# Stepwise Replacements in an Antibody Against Tail Assembly Protein

The target, tail assembly protein: MTFDFSGLDKVFDELNQKAEQLSGSYDFDEIFPKSYMQSVSKYDSIEDFLKASPETITNAEEFEKADEAVLNVFVSENTNFSTWQEMLNDATTQLVVEKLKF

The starting Fv, its heavy (HC) and light (LC) chains each numbered sequentially: VH: QVQLVQSGAEVKKPGSSVKVSCKASGGSLGLYMISWVRQAPGQGLEYLGYIITQNGVTRYNQKFKGRVTITADKSTSTAYMELSSLRSEDTAVYYCARWDLLTFGGVEFAYWGQGTMVTVSS VL: DVVMTQSPLSLPVTLGQPASISCRSSQSLLDSKGDTLLYWFQQRPGQSPRRLIYKASNRDSGVPDRFSGSGSGTDFTLKISRVEAEDVGVYYCMQKLKFPYTFGQGTKLEIK

Structure prediction before any mutation:
Amino acid sequence: MTFDFSGLDKVFDELNQKAEQLSGSYDFDEIFPKSYMQSVSKYDSIEDFLKASPETITNAEEFEKADEAVLNVFVSENTNFSTWQEMLNDATTQLVVEKLKF
Amino acid sequence: QVQLVQSGAEVKKPGSSVKVSCKASGGSLGLYMISWVRQAPGQGLEYLGYIITQNGVTRYNQKFKGRVTITADKSTSTAYMELSSLRSEDTAVYYCARWDLLTFGGVEFAYWGQGTMVTVSS
Amino acid sequence: DVVMTQSPLSLPVTLGQPASISCRSSQSLLDSKGDTLLYWFQQRPGQSPRRLIYKASNRDSGVPDRFSGSGSGTDFTLKISRVEAEDVGVYYCMQKLKFPYTFGQGTKLEIK
Repeated sequence: MTFDFSGLDKVFDELNQKAEQLSGSYDFDEIFPKSYMQSVSKYDSIEDFLKASPETITNAEEFEKADEAVLNVFVSENTNFSTWQEMLNDATTQLVVEKLKF
Repeated sequence: QVQLVQSGAEVKKPGSSVKVSCKASGGSLGLYMISWVRQAPGQGLEYLGYIITQNGVTRYNQKFKGRVTITADKSTSTAYMELSSLRSEDTAVYYCARWDLLTFGGVEFAYWGQGTMVTVSS
Repeated sequence: DVVMTQSPLSLPVTLGQPASISCRSSQSLLDSKGDTLLYWFQQRPGQSPRRLIYKASNRDSGVPDRFSGSGSGTDFTLKISRVEAEDVGVYYCMQKLKFPYTFGQGTKLEIK
């Protein structure tokens, strides 16, 4: 697949003008739907993924306190991403692209 | 627990610039914006702009266009707001705030820095 | 810009009595997801603002249940069922639908 970097810049510029999609908030299920989780991991849901990590994350307070380095290792072992932030970036980018498709 | 710690108070002359820092500790896993809000003495709150630290997207209130620059350094978990061409009416307390864009089970968090007093006088 | 209008601007209340603060926006705050992007903040004397309510009616973590938000469209209300001494301060509504985000003028709550 050939990747046109200039075309991506225009998509992100349009998303900046429509960045109001990020002015509200999104739930984990909206960012990481089942189909996404199945495509990047062996897990069916983000809840199962986070619970299975060594941090055993099951709620918002535990997520806020979680050790990023530990979560990064879990992500690298269970997905093709190197870090949690890469995985989060990929998921949010796919959500934004889907909203642009109508 | 997430804390936002801002740089110390500043006294500036008209025409100069100020750069206020906002360092976040804890809670780096989510999706959030760092917002900048100011409050002149005895006045209400005024929104300056934001940065989404994950992707660097910024927006500035047009009232301040050309004078406000917001940046972030992910390696130090620090956001910055620079206000140039200072005037006496820019005297205010400047706040940073982290407003989470990602909820877990519907729970949304927001955090505020302690504020930075900027005084512009000759 | 979306104009946010609060009333009253000054609200003396007897300790233990209810208080109600109104906020009106110049346009609907309903977004395409069905969320209402209206927020309430409390600023105690000498302190940073603190969010009380997000998306019109959801209490932030740690906010006492005597605080409640309601409303839709353009008309919103923050209620305090029984005012306590610690509730003294200025209350702001804010809209987050249309940039730049804008605040109401503030309502100063005092114990009379």

Every structure and binding outcome described here was computed, not measured.

## Step 1: HC Val57Ile

HC Val57, in CDR-H2, rested against target Asn16. Replacing it with isoleucine was predicted to be harmless but no help. The isoleucine only grazed Asn16, so its extra methyl group apparently found nothing to fill. The starting sequence remained the working design.

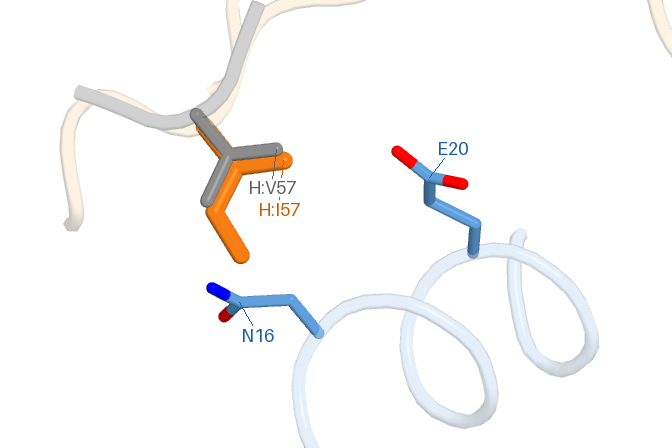
HC Val57Ile beside target Asn16 and Glu20, with the old side chain gray, the new one orange and target residues blue. Dashes in these pictures mark polar contacts in a single prediction; the text counts only contacts that most of the models share.

## Step 2: HC Ser28Ala and Gln54Phe

HC Ser28, in CDR-H1, hydrogen-bonded to target Glu68 and, through its backbone, Gln85, while HC Gln54 lay against target Leu88 and Asn89. The pair was expected neither to help nor to hurt, and was dropped. Alanine lost both bonds, and phenylalanine met target Asn89 and Thr92. New packing of HC Leu31 and Leu102 against target Leu88 may have offset the loss.

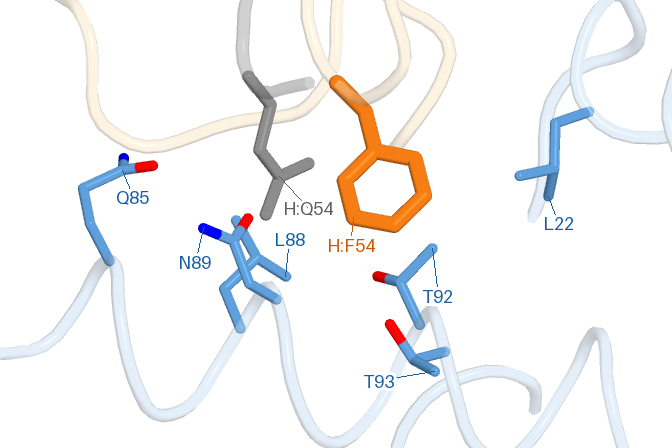
HC Gln54Phe near target Leu88, Asn89 and Thr92.

## Step 3: HC Leu29Ala, Val57Leu and Phe109Val

HC Leu29, in CDR-H1, nestled among target Phe63, Ala66, Glu68, Leu71 and Trp84. HC Val57 touched target Asn16, and HC Phe109, in CDR-H3, met target Ala60 and Glu64. The variant was expected to be a weaker binder and was discarded. It could not be placed reliably on the target. Emptying the leucine's largely hydrophobic pocket was a plausible cause, though not an isolated one.

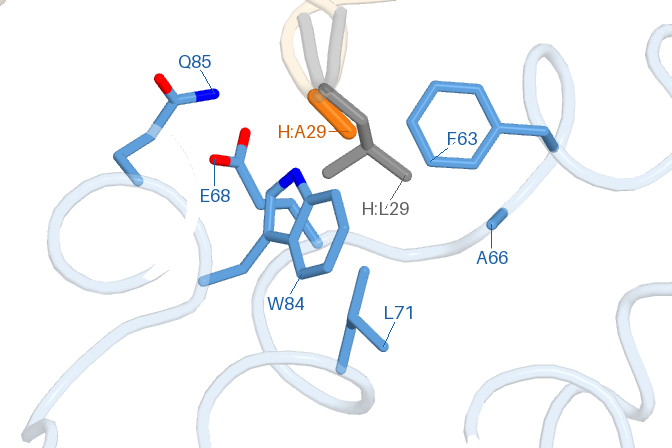
HC Leu29Ala among target Phe63, Leu71 and Trp84.

## Step 4: HC Asn55Phe

HC Asn55, in CDR-H2, had no consistent partner on the target. Phenylalanine there was predicted to be helpful and entered the working design. Its ring reached target Leu8, Phe12 and Thr92, probably burying nonpolar surface that the small, polar amide had left unused.

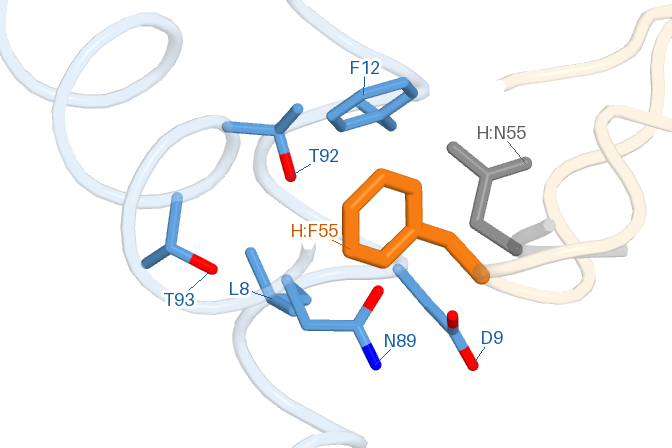
HC Asn55Phe with target Leu8, Phe12 and Thr92.

## Step 5: HC Thr103Lys and LC Leu37Tyr

HC Thr103, in CDR-H3, paired backbone to backbone with target Tyr26 and Phe28, while its hydroxyl bonded to the Tyr26 backbone and Asp27. LC Leu37 covered target Ser23 and Gly24. Together the replacements were expected to hurt, and neither was kept. Lysine preserved the pairing and formed a salt bridge with Asp27, but HC Gly105 and Gly106 lost their bonds to that aspartate. The new bridge may have cost more than it brought, although the tyrosine, touching only Gly24, could also have contributed.

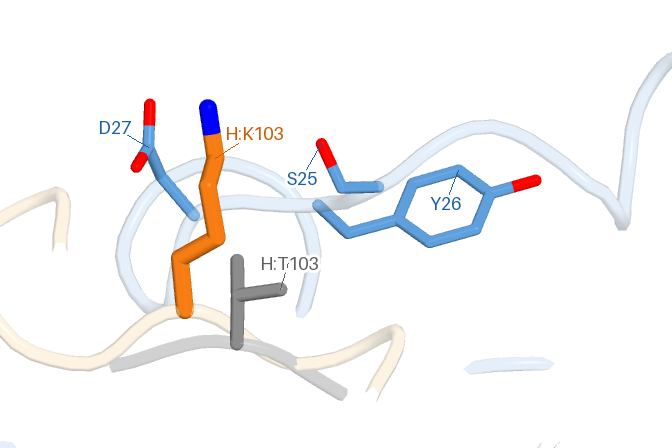
HC Thr103Lys alongside target Ser25, Tyr26 and Asp27.

## Step 6: HC Thr58Ser, HC Leu102Ile and LC Leu37Ile

HC Thr58 made no lasting contact, HC Leu102 leaned on target Phe28 and Ile31, and LC Leu37 met target Ser23 and Gly24. The set was predicted to be harmful and was left behind. HC Ile102 added target Leu88, but LC Ile37 lost Ser23, and HC Ser28 lost its hydrogen bonds. Altered branching may have shifted the fit enough to loosen CDR-H1.

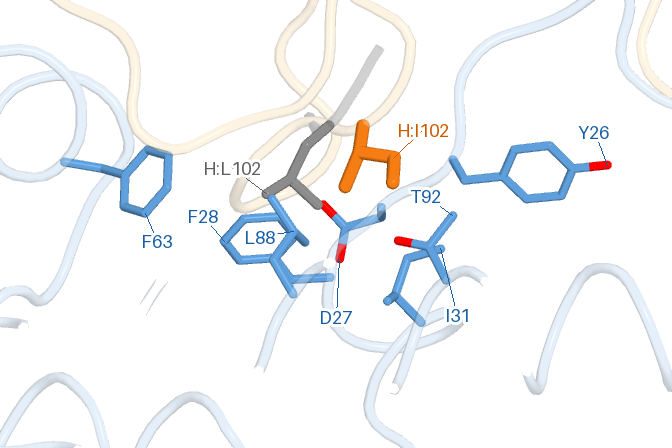
HC Leu102Ile near target Phe28, Ile31 and Leu88.

## Step 7: HC Ser28Arg, Leu101Phe and Tyr111Gln

HC Ser28 bonded to target Glu68 and Gln85, HC Leu101 paired with the backbone of target Tyr26, and HC Tyr111 brushed target Glu64. This variant was expected to be a much weaker binder and was rejected. No dependable complex emerged, so crowding by the larger arginine or phenylalanine remained a conjecture.

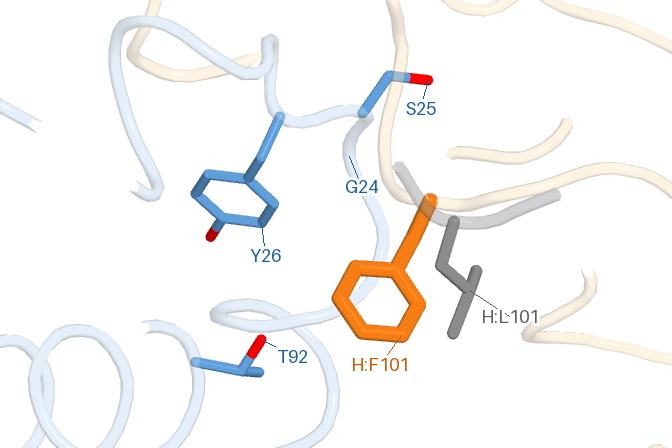
HC Leu101Phe beside target Gly24, Ser25 and Tyr26.

## Step 8: HC Val57Ile

With HC Phe55 in place, HC Val57 now lay against target Phe12. Isoleucine was again predicted to be neutral and was not adopted. It merely skimmed target Ala19, suggesting that this position had little use for added bulk.

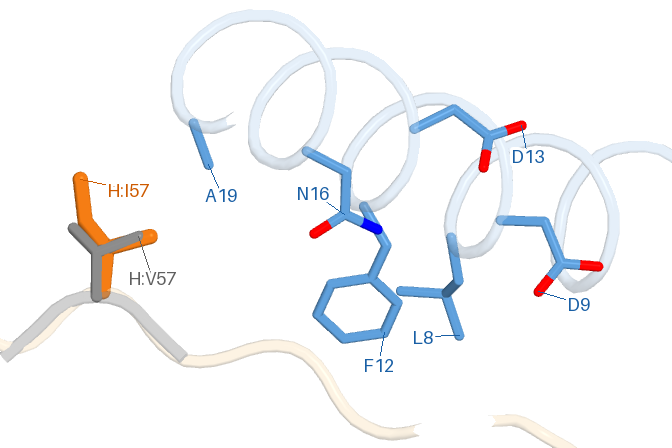
HC Val57Ile with target Phe12, Asn16 and Ala19.

## Step 9: HC Leu102Arg, Thr103Phe and Phe104Gln

HC Leu102 touched target Phe28 and Ile31, and HC Thr103 bonded along target Tyr26 to Phe28. HC Phe104 lay against target Phe28 and the stretch from Ile57 to Ala60. The replacements were expected to hurt badly and were discarded. No convincing bound structure remained, probably because charged and polar groups displaced hydrophobic ones just as the threonine hydroxyl was removed.

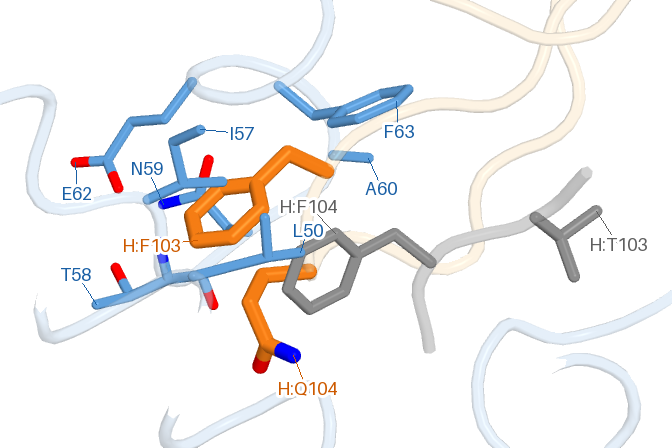
HC Thr103Phe and Phe104Gln, overlaid on the earlier pose, near target Leu50, Ile57 and Phe63.

## Step 10: HC Leu102Pro

HC Leu102, the partner of target Phe28 and Ile31, was next replaced alone. Proline was predicted to be very harmful, and leucine stayed. The complex could not be modelled with confidence. Proline lacks leucine's reach and constrains the backbone, so it may have spoiled both the packing and the hydrogen bonds on either side.

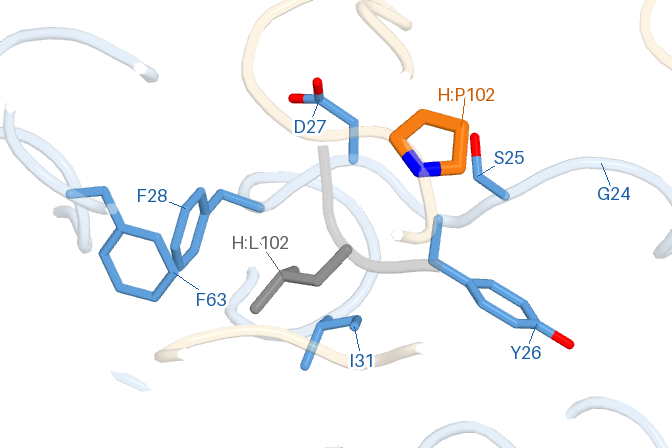
HC Leu102Pro, overlaid on the earlier pose, with target Tyr26, Phe28 and Ile31.

## Step 11: HC Leu29Phe and Val107Leu

HC Leu29 occupied the pocket around target Phe63, Leu71 and Trp84, and HC Val107 touched target Ala60. Enlarging both was expected to give a far weaker binder, so the working design stood. The binding arrangement became uncertain. The pocket may have been too tight for a ring, but crowding in CDR-H3 was also possible.

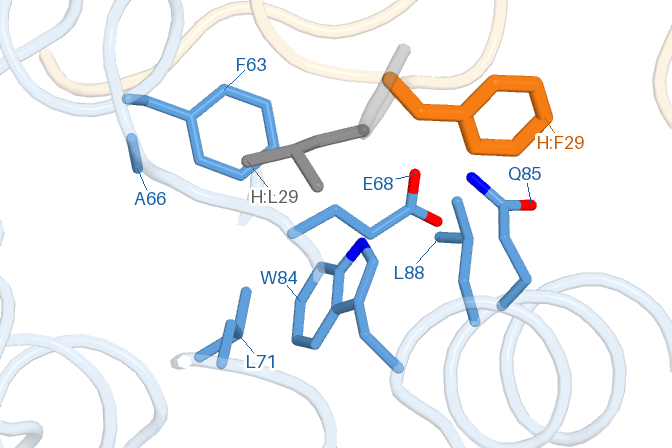
HC Leu29Phe, overlaid on the earlier pose, among target Phe63, Leu71 and Trp84.

## Step 12: HC Phe109Leu

HC Phe109 rested on target Ala60. Leucine was predicted to be harmless, without benefit, and was not retained. It made only glancing contact with target Ala60 and Glu64, which suggested that the ring had contributed little.

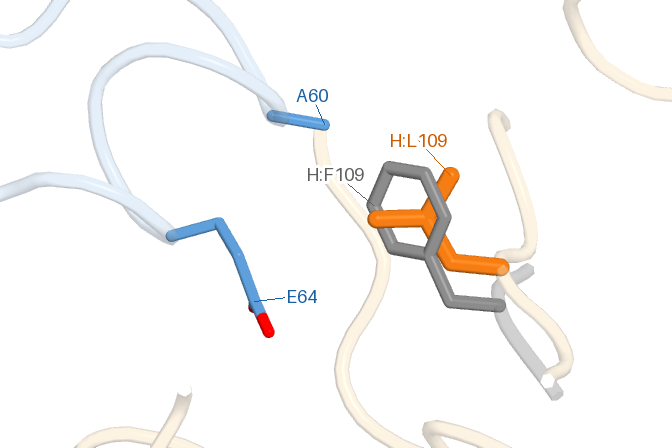
HC Phe109Leu beside target Ala60 and Glu64.

## Step 13: HC Ser28Thr, Leu31Ile and Phe109Leu

HC Ser28 bonded to target Glu68 and Gln85, HC Leu31 grazed target Leu88 and Thr92, and HC Phe109 met target Ala60. This combination was expected to help, and all three joined the working design. Threonine kept both bonds, isoleucine settled against Leu88, and leucine held Ala60. HC Ile52 and Phe55 also gained target Leu22, and HC Met33 gained target Ser23. Because Phe109Leu alone had been neutral, the CDR-H1 pair probably mattered, though their shares were not separable.

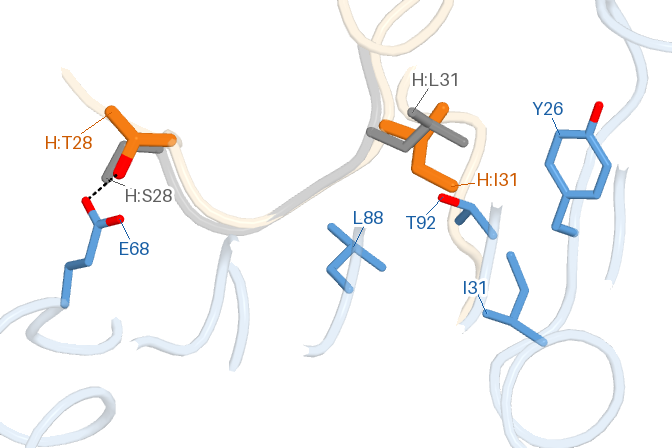
HC Ser28Thr and Leu31Ile with target Glu68, Leu88 and Thr92.

## Step 14: HC Phe55Trp and Gly106Lys

HC Phe55 by now contacted target Leu22, Tyr26 and Val96, while the HC Gly106 backbone bonded to target Asp27. The pair was predicted to make no real difference and was set aside. Tryptophan added target Leu15 and Thr92, and lysine kept the backbone bond. Losses elsewhere, including HC Leu102's contact with target Ile31, may have cancelled any gain.

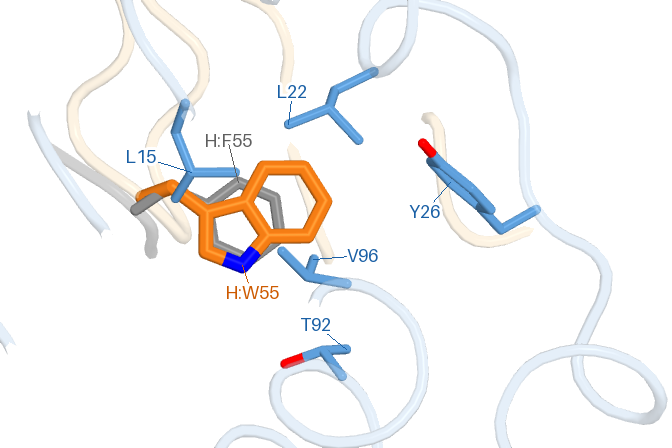
HC Phe55Trp among target Leu15, Leu22, Tyr26 and Val96.

## Step 15: HC Gly30Ile, Gln54Leu and Leu101Val

HC Gly30 lightly touched target Phe63 and Leu88, and HC Gln54 brushed target Gln85. HC Leu101 lay on target Ser23 and paired with Tyr26. Predicted to be severely harmful, the set was dropped. There was no trustworthy structure to explain why, although bulk at the glycine or beta branching in the paired backbone could have disturbed the fit.

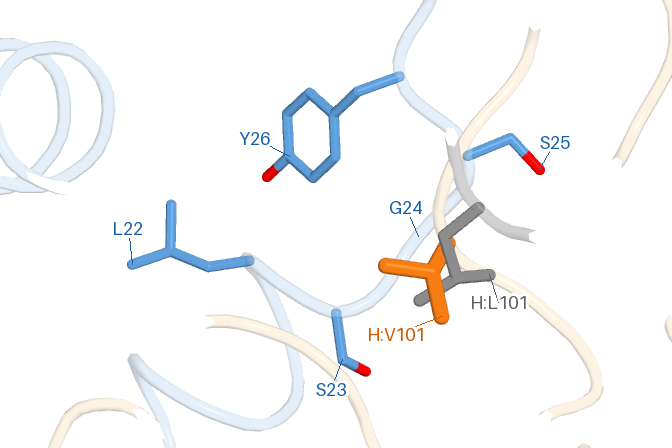
HC Leu101Val near target Leu22, Ser23 and Tyr26.

## Step 16: HC Ile31Phe, Thr103Tyr and Phe104Met

HC Ile31 pressed on target Leu88, HC Thr103 bonded along target Tyr26 to Phe28, and HC Phe104 filled a site including target Phe28, Leu50, Ile57 and Phe63. A much weaker binder was expected, and nothing was carried forward. The variant's placement was unresolved. As in step 9, losing both the threonine hydroxyl and the neighbouring ring was a likely factor.

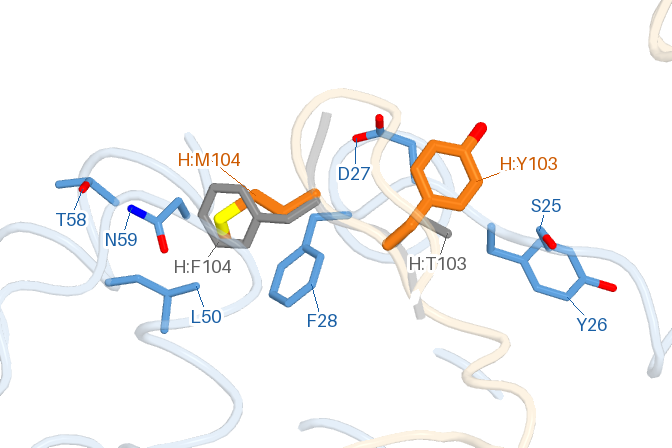
HC Phe104Met and Thr103Tyr with target Asp27, Phe28 and Leu50.

## Step 17: HC Arg59Leu and LC Asp35Asn

HC Arg59, in CDR-H2, lay along target Asn16 and Ala19, whereas LC Asp35 had no stable contact. The resulting antibody was expected to be a stronger binder and became the working design. Leucine kept both contacts and added target Glu20, which also gained a bond to the LC Phe99 backbone. Leucine may have fitted the helix better, or removing the aspartate may have eased repulsion from this acidic target.

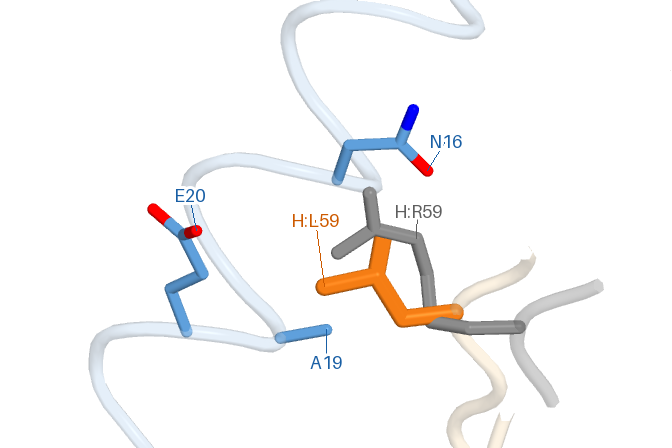
HC Arg59Leu beside target Asn16, Ala19 and Glu20.

## Step 18: HC Phe55Lys

HC Phe55 sat against target Leu22, Thr92 and Val96. Lysine was expected to hurt greatly and was rejected. It only skirted target Asn89, Thr92 and Thr93, presumably because a charged side chain could not substitute for a ring on the nonpolar patch.

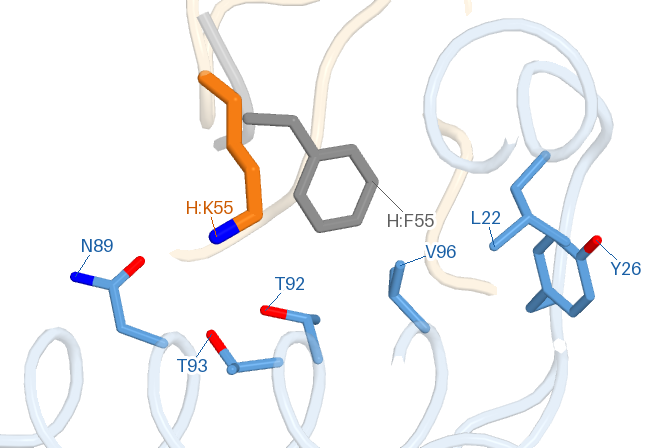
HC Phe55Lys near target Leu22, Asn89, Thr92 and Val96.

## The final design and the target's preferences

The best design came from step 17 and was expected to be a far stronger binder than the start. It carried HC Ser28Thr, Leu31Ile, Asn55Phe, Arg59Leu and Phe109Leu, with LC Asp35Asn.

Its sequence: VH: QVQLVQSGAEVKKPGSSVKVSCKASGGTLGIYMISWVRQAPGQGLEYLGYIITQFGVTLYNQKFKGRVTITADKSTSTAYMELSSLRSEDTAVYYCARWDLLTFGGVELAYWGQGTMVTVSS VL: DVVMTQSPLSLPVTLGQPASISCRSSQSLLDSKGNTLLYWFQQRPGQSPRRLIYKASNRDSGVPDRFSGSGSGTDFTLKISRVEAEDVGVYYCMQKLKFPYTFGQGTKLEIK

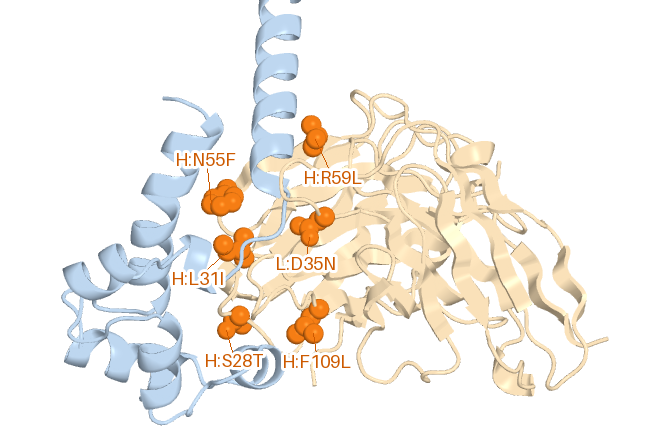
The final complex, with the target pale blue, the binder pale orange and side chains differing from the start as orange spheres.

The predictions favored a heavy chain that combined backbone pairing with hydrophobic packing. In CDR-H3, HC Leu101 and Thr103 paired with the target loop at Tyr26 to Phe28, the threonine hydroxyl bonded to target Asp27, and HC Leu102 and Phe104 covered the nonpolar surface around target Phe28 and Phe63. In CDR-H1, the favored pattern was a small hydroxyl residue at HC 28, leucine at HC 29 for the pocket by target Trp84, and isoleucine at HC 31 against target Leu88.

The clearest single preference was for an aromatic ring at HC 55, where phenylalanine outperformed both asparagine and lysine, although its modelled partners shifted between designs. Leucine at HC 59 was favored together with asparagine at LC 35, while HC 57 and 109 tolerated modest aliphatic replacements.

The predictions argued against lysine at HC 55 and proline at HC 102. They also discouraged resizing HC Leu29 or reworking HC 101 to 104: every such variant was predicted to bind more weakly, though most carried several replacements at once.